Changing an antibody Fv against an archaeal GIY-YIG nuclease

The target was an archaeal protein of the GIY-YIG nuclease family, possibly a single domain of it. The binding site combined a helical face rich in charged residues with neighbouring loops. Every structure here was computed, and the verdicts on binding came from those models rather than from measurement.

Target sequence: MEKDEIIKEIENRVNSAKEKKYTIWTIGITDNLKRRKKEHDNPKHWKDWKADTEEIARNVEKHFLDKRMKGDTGGGDTPNYVYIF

Starting Fv: VH: DVQLQESGPSLVKPSQTLSLTCSVTGDFDGPNRWSWIRKFPGNRLEYMGFVRFSGSAYYNPSLKSRISITRDTSKNQYYLDLNSVTTEDTATYYCANFQYYYWGQGTLVTVSA VL: DIVLTQSPATLSVTPGNSVSLSCRASQSDFMYLHWYQQKSHESPRLLIKYAYERESGIPSRFSGSGSGTDFTLSINSVETEDFGMYFCQQGHKLPLTFGGGTKLEIK

Predicted structure:
């Protein structure tokens, strides 16, 4: 998926919640969805998207960290999945 | 409003295990990663690793499995264990978070016979 | 590991003058480059995040710039409270890494 497509889908999900705040969401990037989801204790509201490139995944992550979603920096080698929960 | 404080011994003998606690207090919606960093004499900083709230951890390969980072979520405490220390492990140890860039005050640990 | 090389190791400056501190990365990635100040007996204090974004409460005399592998922290009209150590840090890849630091001291 392209950057703007992933951003739009994340915005739609944030706006669908009862409390429309970025600060209640966690964002991250990974090269392994199953491992990362398990590391986060299998969150109930997990959603993920495959970015076309690592650069797209990192740009989407930064975009929402700038909007004050919770999250850490530093992913694995070539992370191309974006996830929120 | 959020505070991190390191605690533990200031002096450890070679071959022993260095054990430190990071206590997190204050009003916050907890971040995912709690990290340990150390600053050597001469001002070199080394990232040691992190533990997530879930208990999953990352360790810097440079520490060669000597490191363990764990947590107790009921106490909001995060623990560093560094095994088989030498005088080269003498440093100021910090806990930190890189979502909100909180740092503890640091605790100097000297490894000496 | 991404190596961050800071220069110079020491800057001596008279208060009121301006300085620039250099950080060079071993890989072309500046998105998650941050600058910290650390005074004696204190913890690191975030000044600039993402190469350009001044943290809340940081005086406007601090600014960040750079692209590719070359990054700069600028301090216009240095004040006596600005003396201490300055570190760059990358948050792009694990392990996170820090530059060797630049000591800013009174001339």

Numbering is sequential along each chain, with no antibody numbering scheme. Binder residues are marked VH or VL, and all others belong to the target. Each variant was compared with the parent sequence, meaning the best design up to that point.

After VH Arg52 to Tyr, the predicted affinity for the target was lower. This CDR-H2 arginine had formed salt bridges with Glu39 and Asp72 and a hydrogen bond to His40, despite lying near the positive Arg36. The variant could not be placed reliably, but losing a positive charge between acidic residues was a plausible cost.

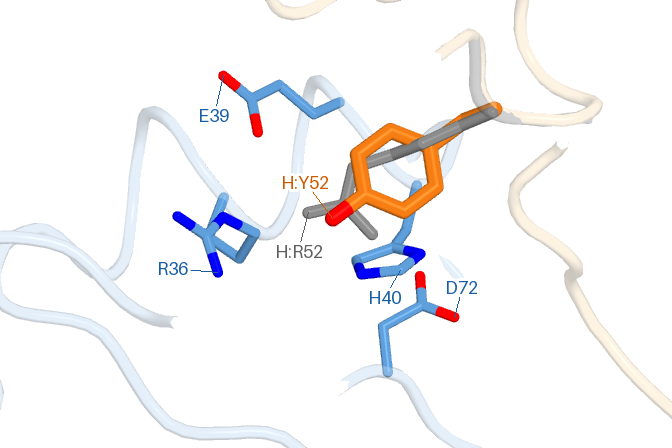
VH Arg52 to Tyr, laid onto the parent's pose near Arg36, Glu39, His40 and Asp72, with the old side chain gray, the new one orange and target residues blue. Here and below, any dashes link polar atoms that lie close in one sampled model; some don't hold up in repeat predictions, and the text doesn't count them.

Predicted engagement of the target waned in the variant with VH Arg52 to Asn and VL Leu94 to Glu. Asparagine was short and neutral, while glutamate put a charge where the CDR-L3 leucine had rested against Gly74. No dependable model emerged, and either change could have been responsible.

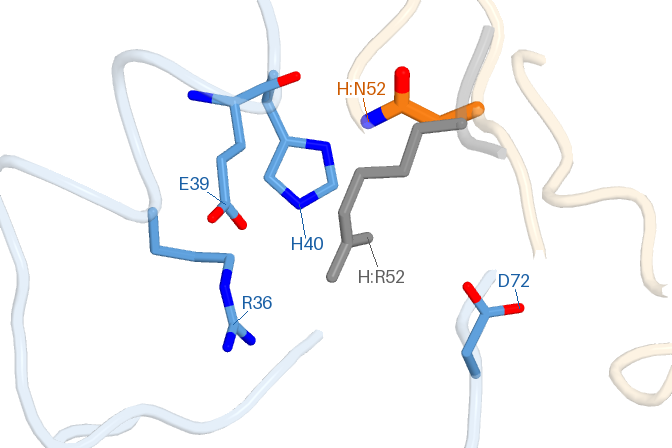
VH Arg52 to Asn, overlaid on the parent's pose beside Arg36, Glu39, His40 and Asp72.

Modelled affinity after VH Asp29 to Trp and VH Gln99 to Leu stood below that of the parent sequence. The CDR-H1 aspartate had paired with Lys70, and the CDR-H3 glutamine had lain against Lys70 and Gly71, hydrogen bonding to the latter's backbone. The binding position became uncertain, perhaps because both polar partners for this loop had given way to hydrophobic ones.

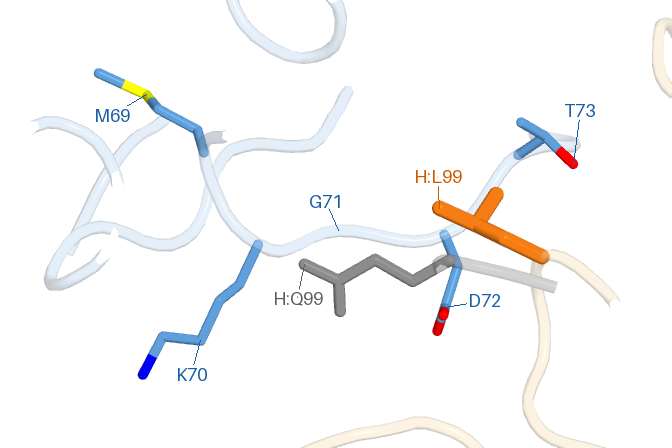
VH Gln99 to Leu, overlaid on the parent's pose along the target's Met69 to Thr73.

When VH Arg33 to Lys and VL Tyr32 to Asn were introduced, the predicted complex was weaker. In CDR-H1, the arginine had made a salt bridge with Asp72 and a hydrogen bond to the Thr73 backbone. In CDR-L1, the tyrosine had hydrogen bonded to Glu61 and the Arg58 backbone. Lysine offered fewer donors and asparagine less reach, but the model was too uncertain to show which mattered.

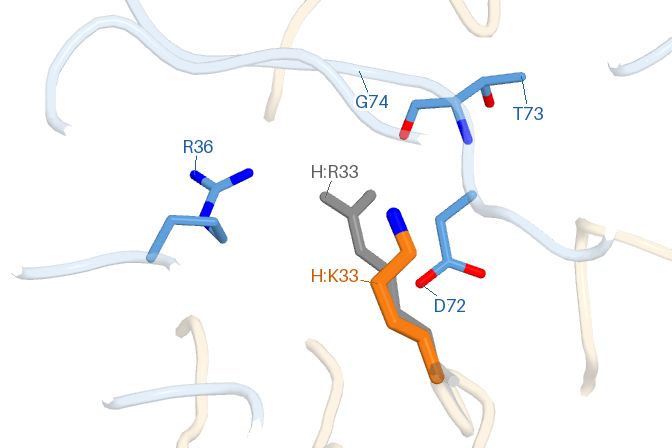
VH Arg33 to Lys, overlaid on the parent's pose near Arg36, Asp72, Thr73 and Gly74.

After VL Tyr32 to Ser alone, the computed affinity was lower. Serine kept a hydroxyl but held it close to the backbone, probably too far from Arg58 and Glu61. There was no trustworthy pose in which to check this.

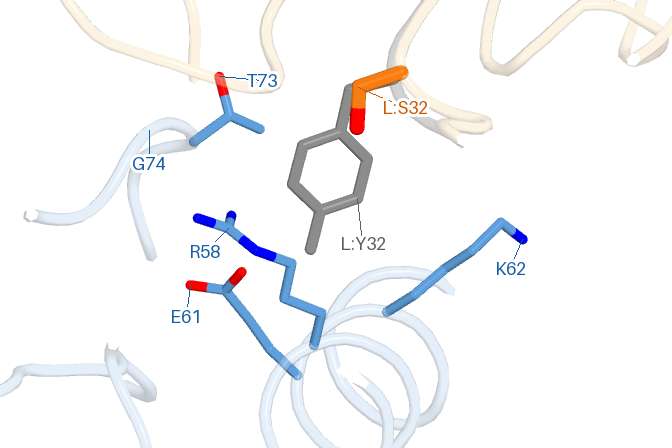
VL Tyr32 to Ser, overlaid on the parent's pose near Arg58, Glu61, Lys62, Thr73 and Gly74.

With VH Arg52 to Lys and VL Glu53 to Asp, modelled engagement fell off. Both charges were kept, but lysine lacked the broad guanidinium group that had linked Glu39, His40 and Asp72, and aspartate shortened the CDR-L2 side chain that had paired with Lys62. The placement was again unreliable, suggesting that charge alone was insufficient at one or both positions.

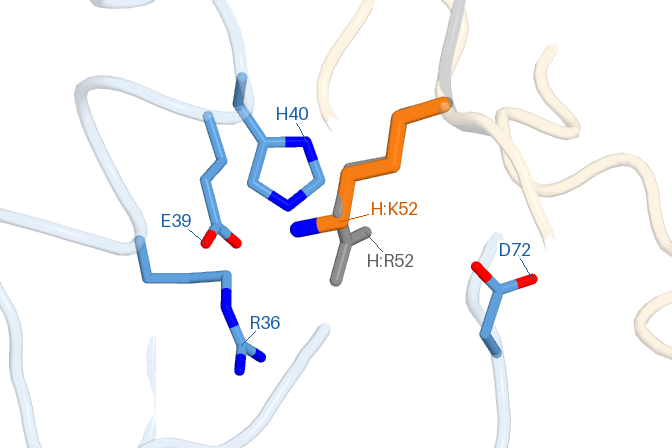
VH Arg52 to Lys, overlaid on the parent's pose beside Arg36, Glu39, His40 and Asp72.

Predicted affinity after VL Tyr32 to Lys stood below the parent's. Lysine could in principle have paired with Glu61, but no convincing complex formed. In this background, the tyrosine's ring and its bonds to the helix were apparently hard to spare.

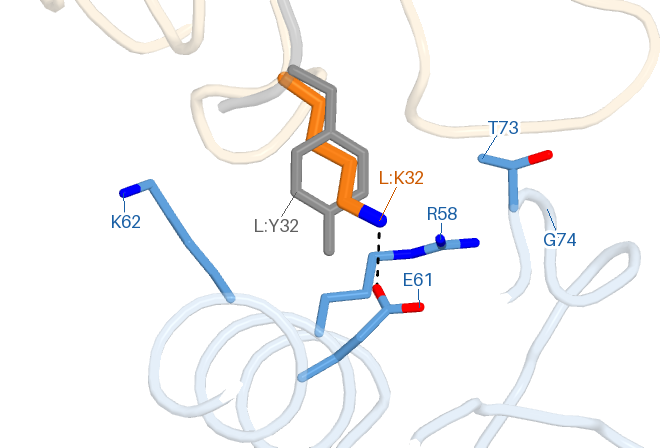
VL Tyr32 to Lys, with Arg58, Glu61, Lys62, Thr73 and Gly74.

When VL Tyr32 to Met and VL Tyr50 to Phe were introduced, the computed complex was weaker. Methionine could not reproduce the hydrogen bonds to Arg58 and Glu61, whereas phenylalanine kept the CDR-L2 ring that had leaned on Lys62. The pose was unresolved and the effects inseparable, so the starting design remained the parent.

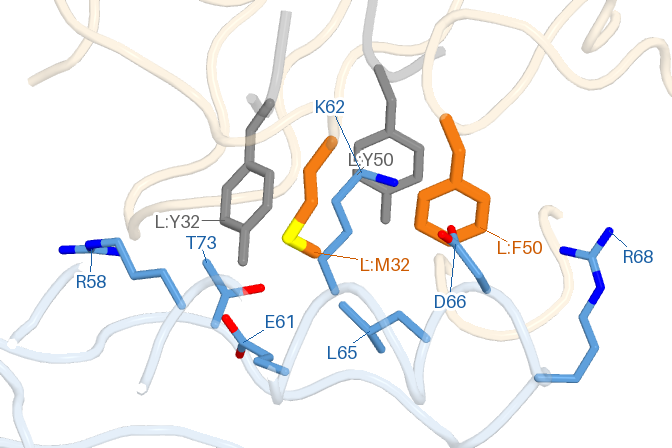
VL Tyr32 to Met and VL Tyr50 to Phe, with Arg58, Glu61, Lys62, Leu65, Asp66, Arg68 and Thr73.

After VL Met31 to Tyr, the predicted affinity was higher, and this variant became the parent sequence. The CDR-L1 methionine had made no consistent contact. Tyrosine lay against Arg58, Glu61 and Lys62 and hydrogen bonded to Glu61 and the Arg58 backbone. Long charged side chains have hydrocarbon stems, which probably made this face a good seat for a ring with a polar tip.

The whole Fv also shifted. VH Ser54 gained a hydrogen bond to Asp41, and VH Tyr100 packed against and bonded to Lys70. VH Arg52 left the vicinity of Arg36, while VH Arg33 lost its packing against Asp72 and its bond to Thr73.

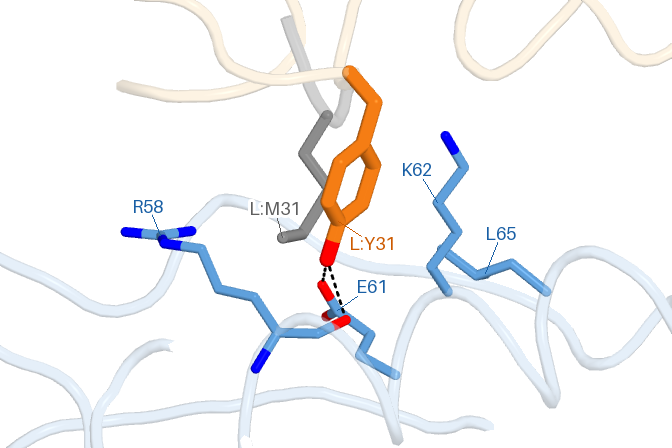
VL Met31 to Tyr near Arg58, Glu61, Lys62 and Leu65, with the old binder laid onto the new pose.

Predicted engagement intensified with VL Phe30 to Tyr and VL Tyr32 to Lys, and both were carried forward. VL Tyr30 kept the CDR-L1 ring against Arg58 and added a hydrogen bond to it. VL Lys32 exchanged the tyrosine's contacts with Arg58, Glu61 and Gly74 for a salt bridge with Glu61 and hydrogen bonds to the Asp72 and Thr73 backbone. The same lysine had fared worse earlier, so perhaps VL Tyr31 now held the helix and freed its neighbour for another job. Neither change was tested alone in this background.

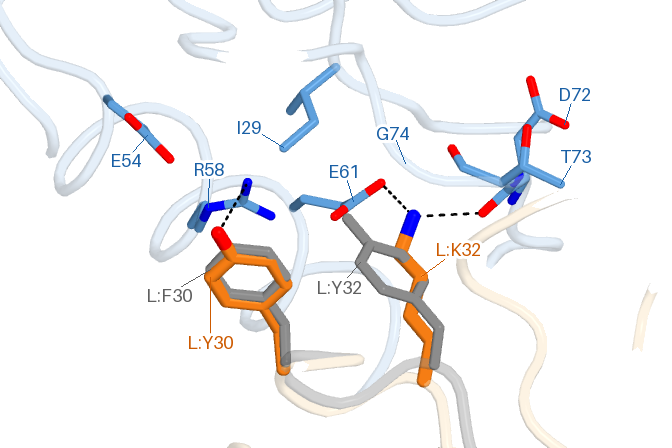
VL Tyr32 to Lys and VL Phe30 to Tyr, with Ile29, Glu54, Arg58, Glu61, Asp72, Thr73 and Gly74.

Computed affinity after VL Tyr31 to Phe stood below that of the parent sequence. The ring still touched Glu61, Lys62 and Leu65, but the hydrogen bonds to Glu61 and the Arg58 backbone were gone. VL Tyr50 also lost its bond to the Gly71 backbone and VL Tyr52 its bond to Asp66, although the VH Asp29 backbone gained one to Lys70. Since only a hydroxyl had been removed, that group seemed to help position the interface.

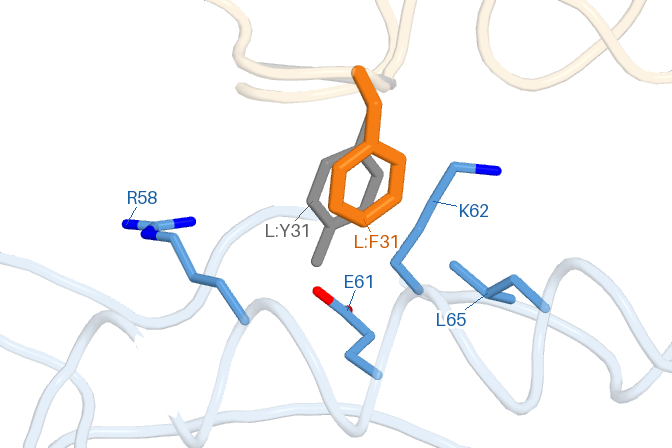
VL Tyr31 to Phe, with Arg58, Glu61, Lys62 and Leu65.

When VL Tyr30 to Arg was introduced, the predicted complex was much weaker, with no credible pose. Both phenylalanine and tyrosine had packed against Arg58 from here. Arginine removed the ring and probably brought like charges together.

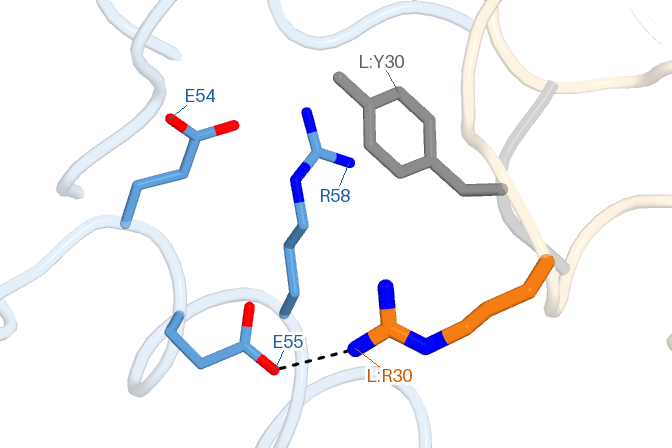
VL Tyr30 to Arg, with Glu54, Glu55 and Arg58.

After VL Arg54 to Leu, the modelled affinity was about the same, and the parent was retained. This CDR-L2 residue hydrogen bonded to Arg68 through its backbone both before and after, which likely explained why the side chain mattered little.

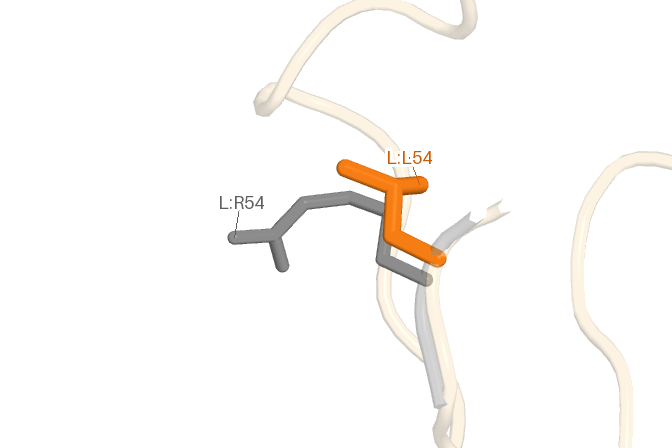
VL Arg54 to Leu, with no target residue close enough to be drawn.

Predicted engagement waned sharply with VL Tyr31 to Leu and VL Tyr52 to His. Leucine had neither the ring nor the hydroxyl that had gripped the helix, and histidine shortened a CDR-L2 residue that had touched Lys62 and hydrogen bonded to Asp66. No reliable placement was found. The earlier phenylalanine result made VL position 31 a suspect, but the histidine may have contributed.

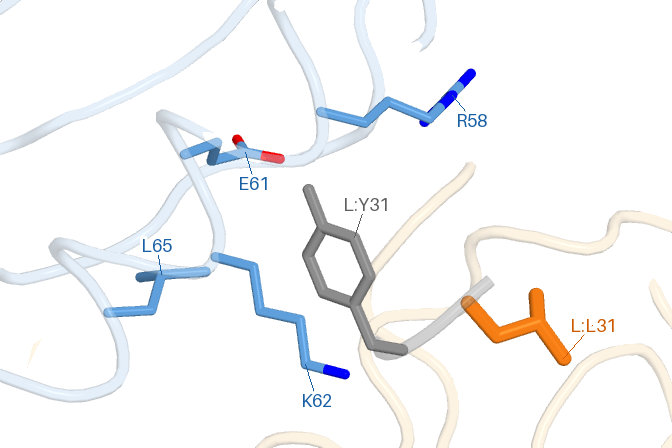
VL Tyr31 to Leu, overlaid on the parent's pose near Arg58, Glu61, Lys62 and Leu65.

Expected affinity after VL His92 to Asn stood below the parent's. The CDR-L3 backbone kept its hydrogen bond with the Gly74 backbone, so the local contacts did not explain the drop. Farther away, VL Tyr50 lost its bond to Gly71 and VL Arg54 its bond to Arg68, hinting that the histidine helped seat the chain.

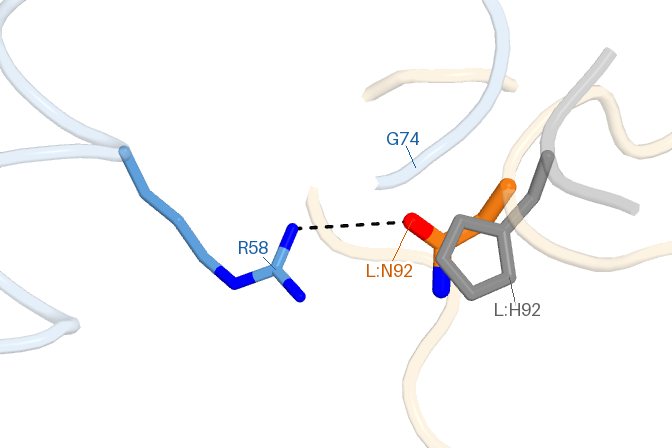
VL His92 to Asn, with Arg58 and Gly74.

When VH Phe53 to Lys and VL Glu53 to Ile were introduced, the predicted complex was tighter, and both passed into the parent sequence. The CDR-H2 position only grazed Asp41 with either residue. The VL glutamate had by now paired with Arg68, but also sat near the negative Asp66. Isoleucine gave up the salt bridge and the likely repulsion, and packed against Leu65 and Asp66. VL Tyr31 gained packing against Arg58, while hydrogen bonds were lost from VH Tyr100 to Lys70, VL Tyr30 to Arg58 and VL Tyr52 to Asp66. Better nonpolar contact was a plausible explanation, though neither change was isolated.

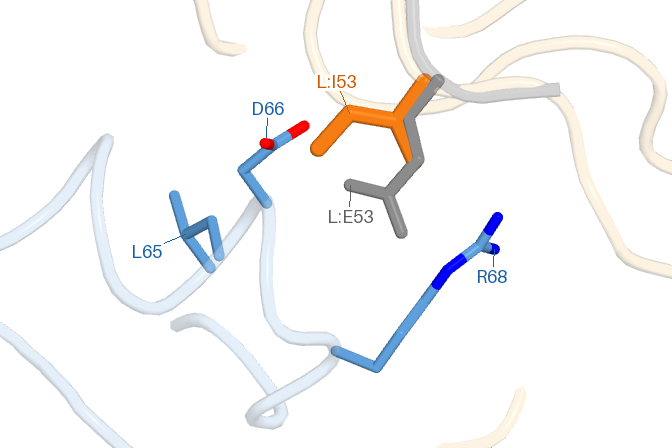
VL Glu53 to Ile, with Leu65, Asp66 and Arg68.

After VL Tyr50 to Met and VL Gly91 to Ser, the predicted affinity was lower. Methionine still touched Leu65 and packed against Gly71, but lacked the tyrosine's hydrogen bond to the Gly71 backbone. The CDR-L3 serine, like the glycine, merely brushed the target loop. VL Tyr31 lost its packing against Arg58, and VL Ile53 against Asp66. Either the missing hydroxyl or the serine's extra bulk could have disturbed the fit.

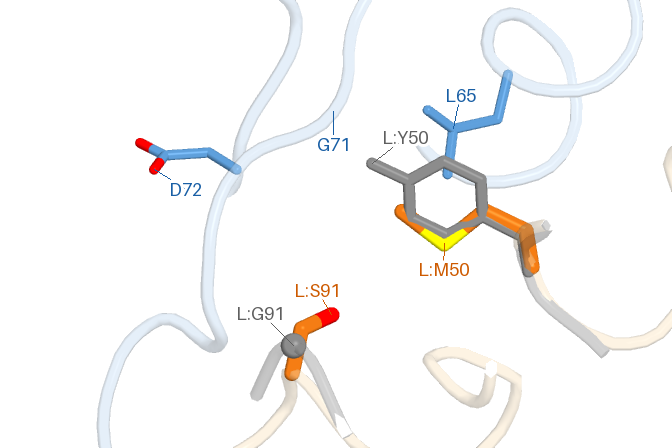
VL Tyr50 to Met and VL Gly91 to Ser, with Leu65, Gly71 and Asp72.

The best design overall therefore carried VH Phe53 to Lys, VL Phe30 to Tyr, VL Met31 to Tyr, VL Tyr32 to Lys and VL Glu53 to Ile. It was predicted to bind far better than the starting Fv, with moderate confidence in the modelled interface.

Final Fv: VH: DVQLQESGPSLVKPSQTLSLTCSVTGDFDGPNRWSWIRKFPGNRLEYMGFVRKSGSAYYNPSLKSRISITRDTSKNQYYLDLNSVTTEDTATYYCANFQYYYWGQGTLVTVSA VL: DIVLTQSPATLSVTPGNSVSLSCRASQSDYYKLHWYQQKSHESPRLLIKYAYIRESGIPSRFSGSGSGTDFTLSINSVETEDFGMYFCQQGHKLPLTFGGGTKLEIK

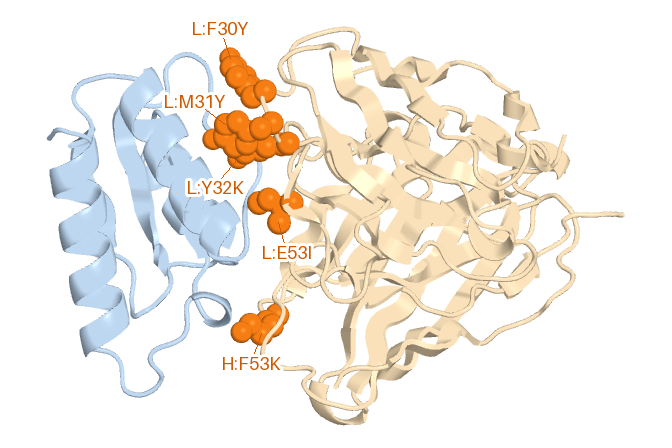
The whole final complex, with the target pale blue, the binder pale orange and side chains that differ from the start as orange spheres.

Against this target, the predictions favored an interface centred on CDR-L1 and the helix running from Arg58 to Leu65. The clearest preference was for tyrosine at VL 31, supplying both ring and hydroxyl. Beside it, they favored an aromatic residue at VL 30 against Arg58 and, with those tyrosines present, lysine at VL 32 to link Glu61 with the Asp72 and Thr73 backbone. They also favored keeping VL His92 by Gly74. Evidence from paired changes pointed more tentatively to tyrosine at VL 50, a hydrophobic residue at VL 53 against Leu65, and VH Arg33 facing Asp72. VH Arg52, near Glu39, was best left alone, though it was only varied in the starting design, while VL 54 tolerated leucine.

The models argued against putting a positive charge at VL 30 opposite Arg58, stripping the hydroxyl from VL 31, or replacing VL Tyr32 before another tyrosine was there to hold the helix.